# Side-chain swaps in a minibinder against a Nocardia recombinase-family protein

The target was a resolvase/invertase-type recombinase catalytic domain-containing protein from Nocardia, possibly a single domain of it. The site comprised a loop and the strand and helices beside it.

Target sequence: MTRPYMAPRPLGSSLPKAVGYLRLELSGSAWEREELALLELAGQHRYDLVKTLRIGPQVWEPVSRLLIVVRRMGAEAVVTPTLDHVGAPEEVQRVCHLIVGSPGLILPRLNSFGGGR

Starting minibinder, 66 residues: MSKKQRREARKILKRLYRKYRGNPKVQEIIEKLFKAGENLEEIERLMDELEPYIPNDRDIYYFGGV

Predicted structure:
């Protein structure tokens, strides 16, 4: 059975992969709209948004779970609505880029030495 | 993991188990989730396996963030 509201993801994309990240206690009733906004954000930055992780307020170790998903998917970026969702951005940046919708930021992967070492 | 977080996670798994009694594959995956304890890698692997069988169930978004 297909997921009706997940159909727009491009199949067979050659773009690098991204994972979306939402803390539901921050999104509130807007989480579906924010999920769609993350799809748009990833596309704007030329990423294939392959999955969005939605984490409820009682879930433990949310960033650890995010990074497990990032590794499993082979993603090179995380997209999220605001920095408040992620908390300490350095945890994500040690693994991949972090793309923030508001304010519009790209926080590059730290272990790539900013791509210029 | 806090006592409250454990209780909430188990409540969600029990609800899913009852809801999908007619689907042996879903039941099998949920039984594995009960056994996974705090093994985050196993939990996320199993949630990924589960999602195609119950794609419209919002409980999975709350439990492990799929």
């Amino acid at each position: 059975m297909t997921r009706p509201y997940m159909a727009p993801r491009p199949l067979g994309s050659s773009l690098p992969k991204a994972v979306g990240y939402l803390r539901l206690e921050l999104s509130g009733s807007a989480w579906e709209r924010e999920e769609l906004a993350l799809l748009e954000l990833a596309g704007q930055h030329r990423y294939d948004l392959v999955k969005t992780l939605r984490i409820g307020p009682q879930v433990w170790e949310p960033v650890s779970r995010l990074l497990i998903v990032v590794r499993r998917m082979g993603a090179e970026a995380v997209v999220t609505p605001t920095l408040d969702h992620v908390g300490a951005p350095e945890e994500v940046q040690r693994v991949c880029h972090l793309i923030v919708g508001s304010p519009g930021l790209i926080l590059p992967r730290l272990n790539s030495f900013g791509g210029g070492r | 993991m806090s006592k409250k977080q454990r209780r909430e996670a188990r409540k969600i798994l029990k609800r899913l188990y009852r809801k999908y009694r007619g689907n042996p594959k879903v039941q099998e995956i949920i039984e594995k989730l009960f056994k996974a304890g705090e093994n985050l890698e196993e939990i996320e692997r199993l949630m990924d396996e589960l999602e195609p069988y119950i794609p419209n169930d919002r409980d999975i978004y709350y439990f492990g963030g799929v």

On the target, a strand carrying K51 and R54 led into the G56–E61 loop, which presented W60. The following helix mixed nonpolar I68 and V69 with positively charged R65, R71 and R72.

All structures and binding outcomes here are in silico predictions, not measurements. Each candidate was made from the best design so far and compared with it. Swaps always refer to binder residues.

## 1. L40→M

L40→M, in helix 3, was predicted to be deleterious. Leucine had rested against target W60, E61, R65 and I68, where the loop met the helix. The methionine variant could not be placed reliably, suggesting that a flexible, unbranched chain suited this junction less well than compact leucine.

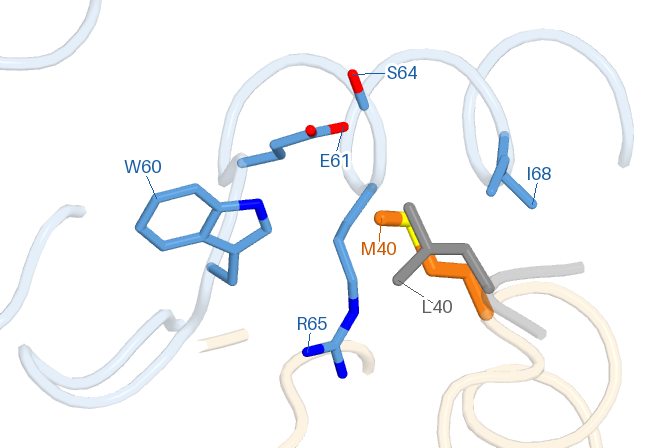
L40→M near target W60, E61, R65 and I68, with the old side chain gray, the new one orange and target residues blue. Only one of the repeated predictions is pictured each time, with dashes for its possible hydrogen bonds; a bond that most other predictions lack is treated as absent in the text.

## 2. R45→Q

Predicted binding was essentially unchanged by R45→Q in helix 3. Arginine had only grazed target R72, whereas glutamine lay against it, and binder Y61 gained a hydrogen bond to target R54. Neither these contacts nor the removal of a like charge near R72 brought a clear advantage, and R45 was retained.

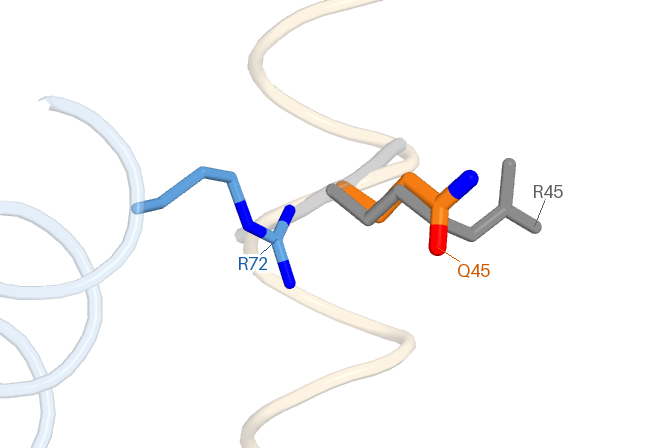
R45→Q beside target R72.

## 3. L40→W

With L40→W, predicted affinity fell sharply. Leucine's fit between target W60 and the adjoining helix gave way to an uncertain binding mode. The indole was probably too bulky, and together with the methionine result this suggested that shape mattered here beyond hydrophobicity.

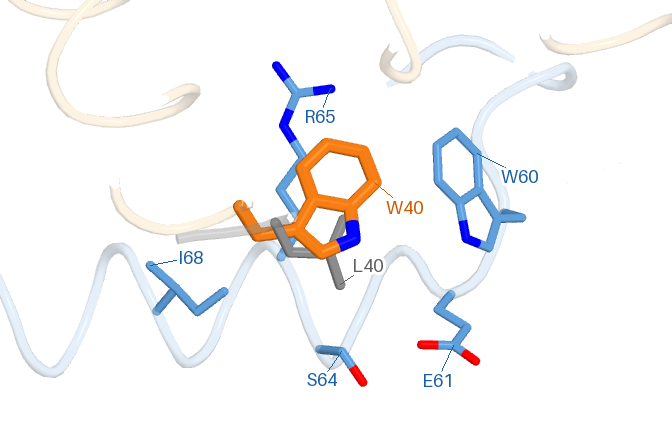
L40→W among target W60, E61, R65 and I68.

## 4. G65→L

G65→L, in the C-terminal loop, was predicted to destabilize the complex greatly. Glycine had made no persistent target contact, and the variant had no dependable placement, so contacts did not explain the loss. The loop may have needed glycine's small size or backbone freedom.

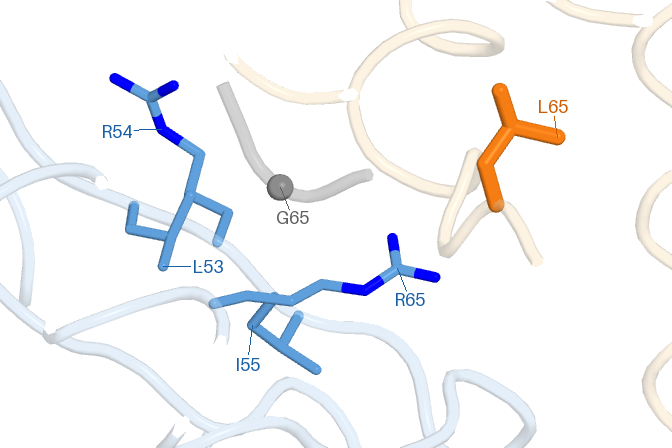
G65→L laid onto the earlier design's pose, with target L53, R54, I55 and R65.

## 5. E51→R/Y62→K

The pair E51→R/Y62→K reduced predicted binding. Binder E51, in helix 3, had lightly touched target K51, while Y62, in helix 4, had covered target G56 and P57. No reliable complex emerged for the variant. Repulsion from K51 or loss of an aromatic face against proline could have been responsible, but the effects were not separated.

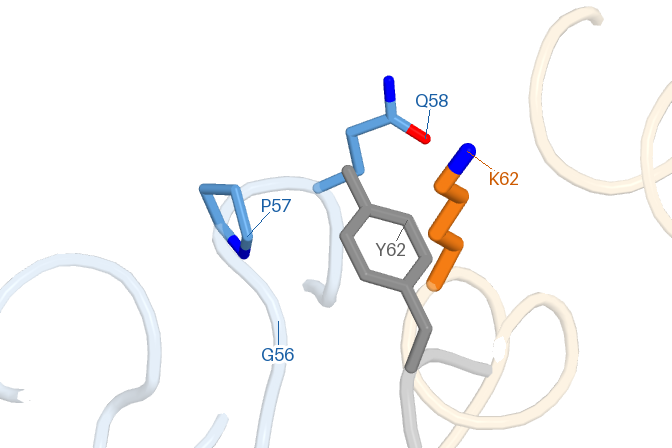
Y62→K beside target G56, P57 and Q58.

## 6. P55→F

P55→F, in the loop between helices 3 and 4, was predicted to be neutral. Neither residue held a lasting contact with the target, so the added aromatic surface apparently found no partner. Proline stayed.

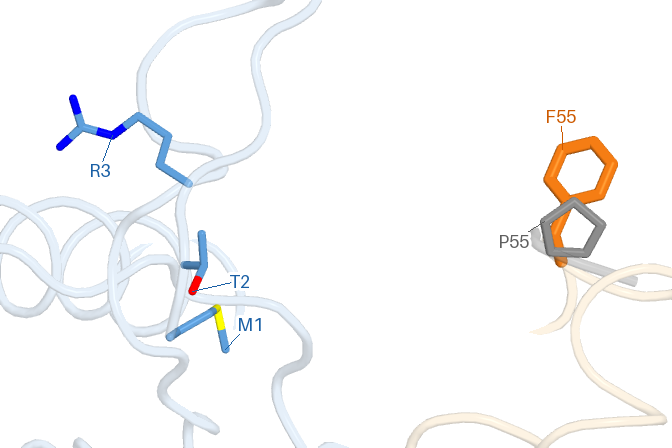
P55→F with target M1, T2 and R3.

## 7. E44→F

Predicted affinity fell with E44→F in helix 3. Glutamate had lain against target R65, I68 and V69 and formed a salt bridge with R65. Phenylalanine could not supply that charge pairing, and its rigid ring may have fitted poorly, although the variant's position was too uncertain to tell.

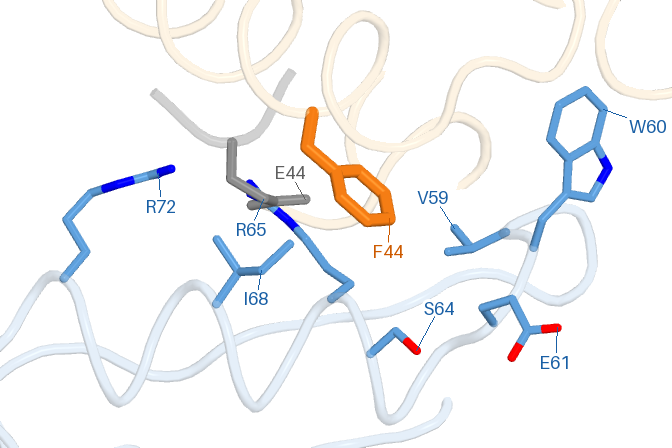
E44→F near target W60, R65, I68 and R72.

## 8. Q5→H

The helix 1 swap Q5→H was predicted to destabilize the complex. Glutamine had hydrogen-bonded to the backbone of target Q58 and leaned on W60. Histidine yielded no trustworthy arrangement, perhaps because its ring could not reproduce the reach and geometry of the amide.

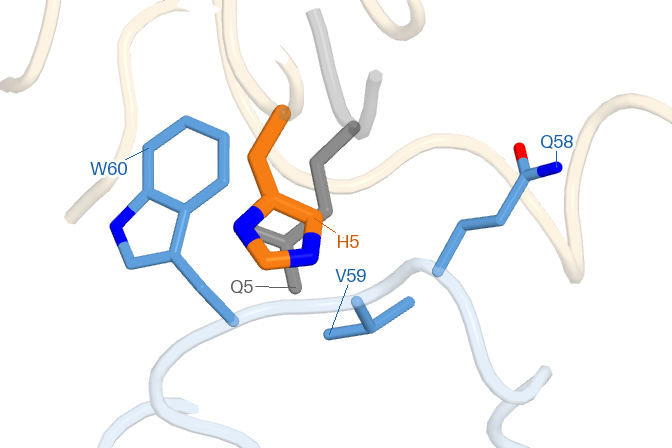
Q5→H beside target Q58, V59 and W60.

## 9. Y53→L

Y53→L, in helix 3, improved predicted binding, and this candidate became the best design so far. Neither side chain consistently touched the target. Binder Y61 gained a hydrogen bond to target R54, but that bond had also appeared in neutral candidate 2, so the contacts did not readily explain the gain. An indirect effect on the binder's own packing was possible.

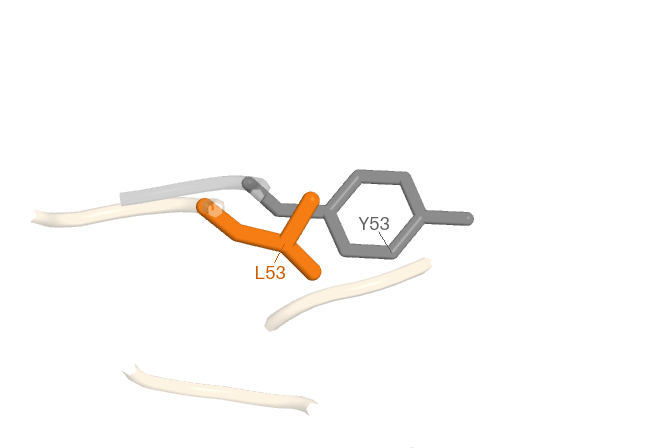
Y53→L, with no target residue close enough to be drawn.

## 10. Q5→H/I60→L

Q5→H/I60→L was predicted to be strongly deleterious. Binder Q5 had engaged target Q58 and W60, whereas I60, in helix 4, had no regular target partner. The variant could not be positioned with confidence. Histidine had already been unfavorable alone, but the larger loss could not be assigned to I60→L, because the background now also included L53.

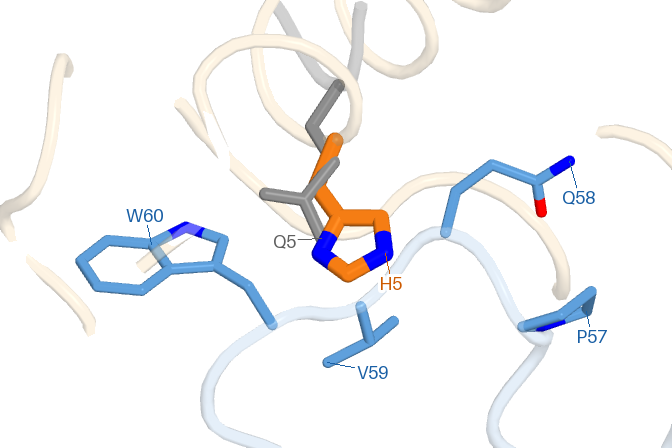
Q5→H with target P57, Q58, V59 and W60.

## 11. Q5→M

Predicted binding was reduced by Q5→M. Methionine still met target W60 but lost the contact with Q58, including the hydrogen bond to its backbone. Elsewhere, binder E41 lost a backbone hydrogen bond to target R72, and binder Y61 left target W31. Nonpolar contact alone seemed an inadequate substitute for glutamine.

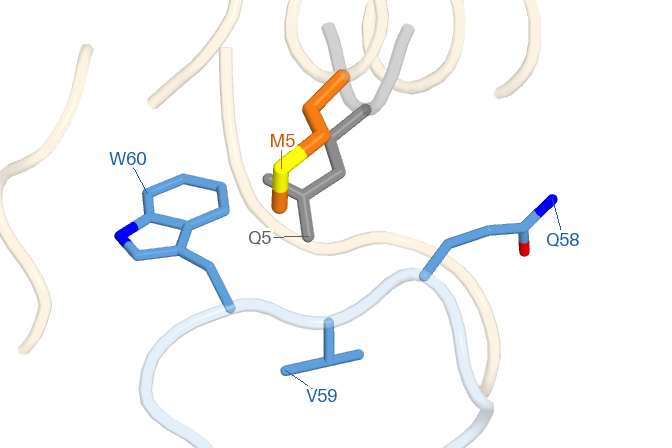
Q5→M beside target Q58, V59 and W60.

## 12. E44→L/R45→K

Predicted affinity rose with E44→L/R45→K, and both swaps were carried forward. L44 kept the contacts with target R65, I68 and V69, while giving up the salt bridge to R65 and a backbone hydrogen bond to R72. K45 only brushed R72, against which R45 had rested in this background. Binder V66 gained a main-chain hydrogen bond with target R54, while binder Q5, E51 and Y61 lost, respectively, a hydrogen bond to target Q58, a salt bridge to K51 and contact with W31.

Leucine plausibly matched the nonpolar I68/V69 patch better than either glutamate or the bulkier phenylalanine, but neither swap was tested alone.

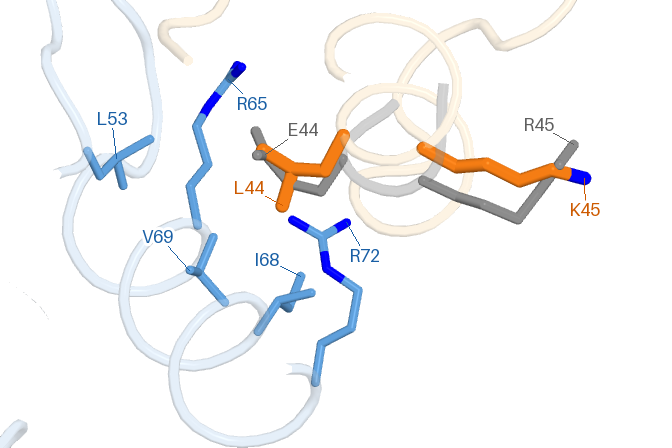
E44→L/R45→K near target R65, I68, V69 and R72.

## 13. L44→F/R58→E

L44→F/R58→E greatly reduced predicted binding. Binder L44 had sat against target R65, I68 and V69, and R58, in helix 4, had made only marginal contact with target W31. The variant's binding mode was unresolved. As in candidate 7, phenylalanine may have been a poor fit, although the charge reversal at position 58 could also have contributed.

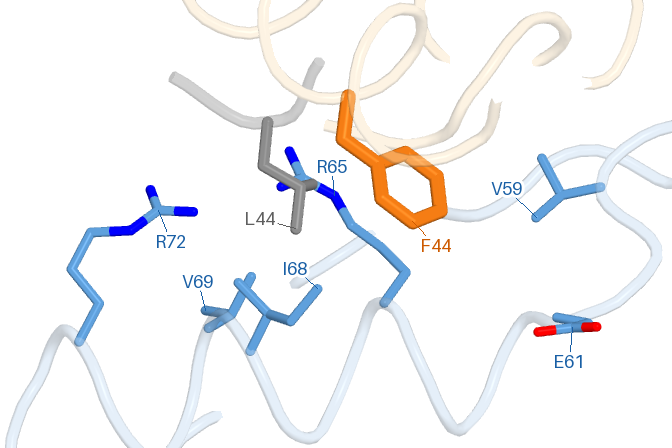
L44→F near target R65, I68, V69 and R72.

## 14. G64→D

G64→D, in the C-terminal loop, was predicted to be highly deleterious. Aspartate kept glycine's backbone hydrogen bond to target R65 and added a salt bridge with it. However, binder L40 lost contact with target E61, and binder V66 lost its bond to target R54. The cost of accommodating a carboxylate in this space may have outweighed the new charge pair.

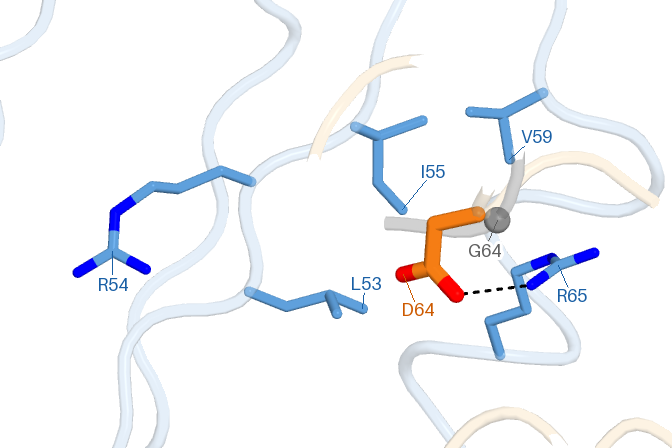
G64→D with target R54, I55, V59 and R65.

## 15. G64→S

G64→S was predicted to stabilize the complex greatly and was kept. Serine preserved the backbone hydrogen bond to target R65, settled against W60 and hydrogen-bonded to the W60 backbone. Binder Q5 regained its bond to the backbone of target Q58, binder Y62 reached target L24, and binder F63 formed a backbone hydrogen bond to R65.

A small, neutral hydroxyl appeared to fasten the binder's tail to the target loop. The bond from binder V66 to target R54 was lost here too, so its absence was unlikely to explain the aspartate result alone.

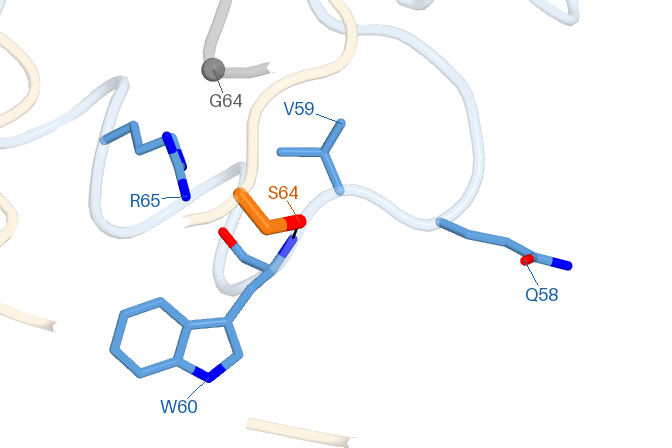
G64→S with target Q58, V59, W60 and R65, the old binder laid onto the new pose.

## 16. S64→T

Predicted affinity fell steeply with S64→T. Threonine retained the hydrogen bonds to target W60 and R65, but it pressed against V59 instead of W60, and binder F63 lost its backbone bond to R65. The extra methyl group probably shifted a closely fitted loop, so a hydroxyl alone was not enough.

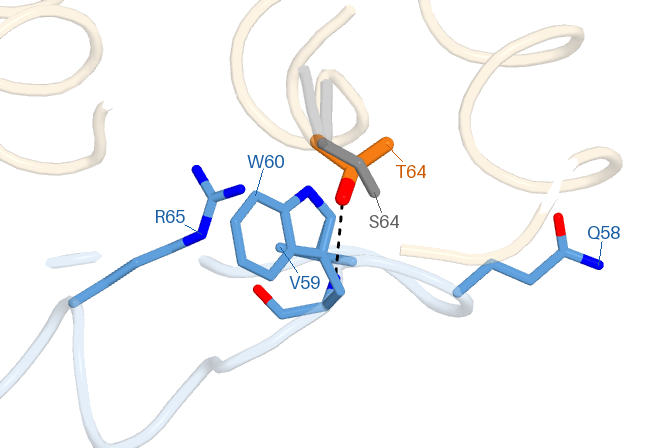
S64→T beside target Q58, V59, W60 and R65.

## 17. E41→L/S64→E

E41→L/S64→E was predicted to destabilize the complex severely. Binder E41, in helix 3, had contacted target I68 and formed salt bridges with R71 and R72, while S64 had bonded to target W60 and R65. No credible placement was found for the variant. Leucine removed a complementary charge, and glutamate put a large acid where aspartate had already been unfavorable; either or both could have caused the loss.

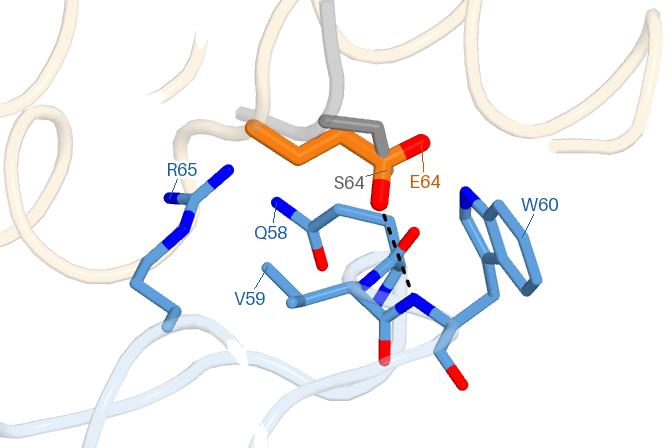
S64→E beside target Q58, V59, W60 and R65.

## Final design and preferences of the target

Candidate 15 was the best design overall. It carried E44→L/R45→K/Y53→L/G64→S, and its predicted binding was greatly improved over the start, with a confidently modelled interface.

Final sequence: MSKKQRREARKILKRLYRKYRGNPKVQEIIEKLFKAGENLEEILKLMDELEPLIPNDRDIYYFSGV

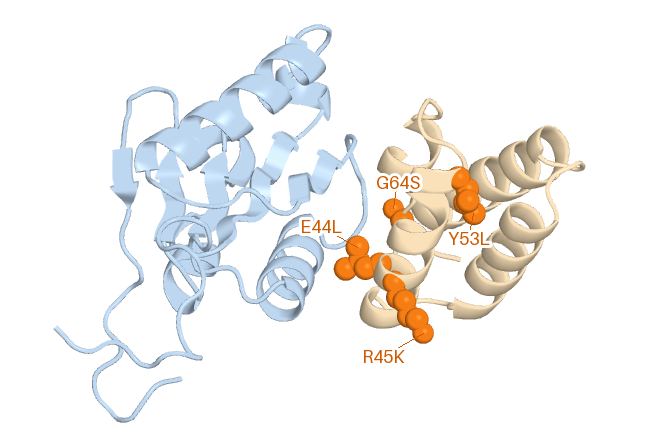
The whole final complex, with the target pale blue, the binder pale orange and side chains that differ from the start as orange spheres.

Along the target helix, the predictions favored leucines flanked by acids. Binder L40 fitted between target W60 and I68, and L44, introduced together with K45, lay on target R65 and I68. Binder E41 paired with target R71 and R72, D48 with K51, and E51 with K51 and R54, although no swap isolated these salt bridges.

At the target loop, the predictions favored neutral polar side chains able to reach its backbone: glutamine at binder position 5 for Q58 and, above all, serine at 64 for W60. The aromatic binder residues Y61 and Y62 together covered target L24, R54, G56 and P57. Outside the steady contacts, leucine was preferred to tyrosine at binder position 53, and glycine to leucine at 65.

The predictions argued against methionine or tryptophan at binder position 40, phenylalanine at 44, histidine or methionine at 5, and aspartate or threonine at 64. Overall, they favored closely sized side chains and hydrogen bonds to the target loop over added bulk or an extra salt bridge.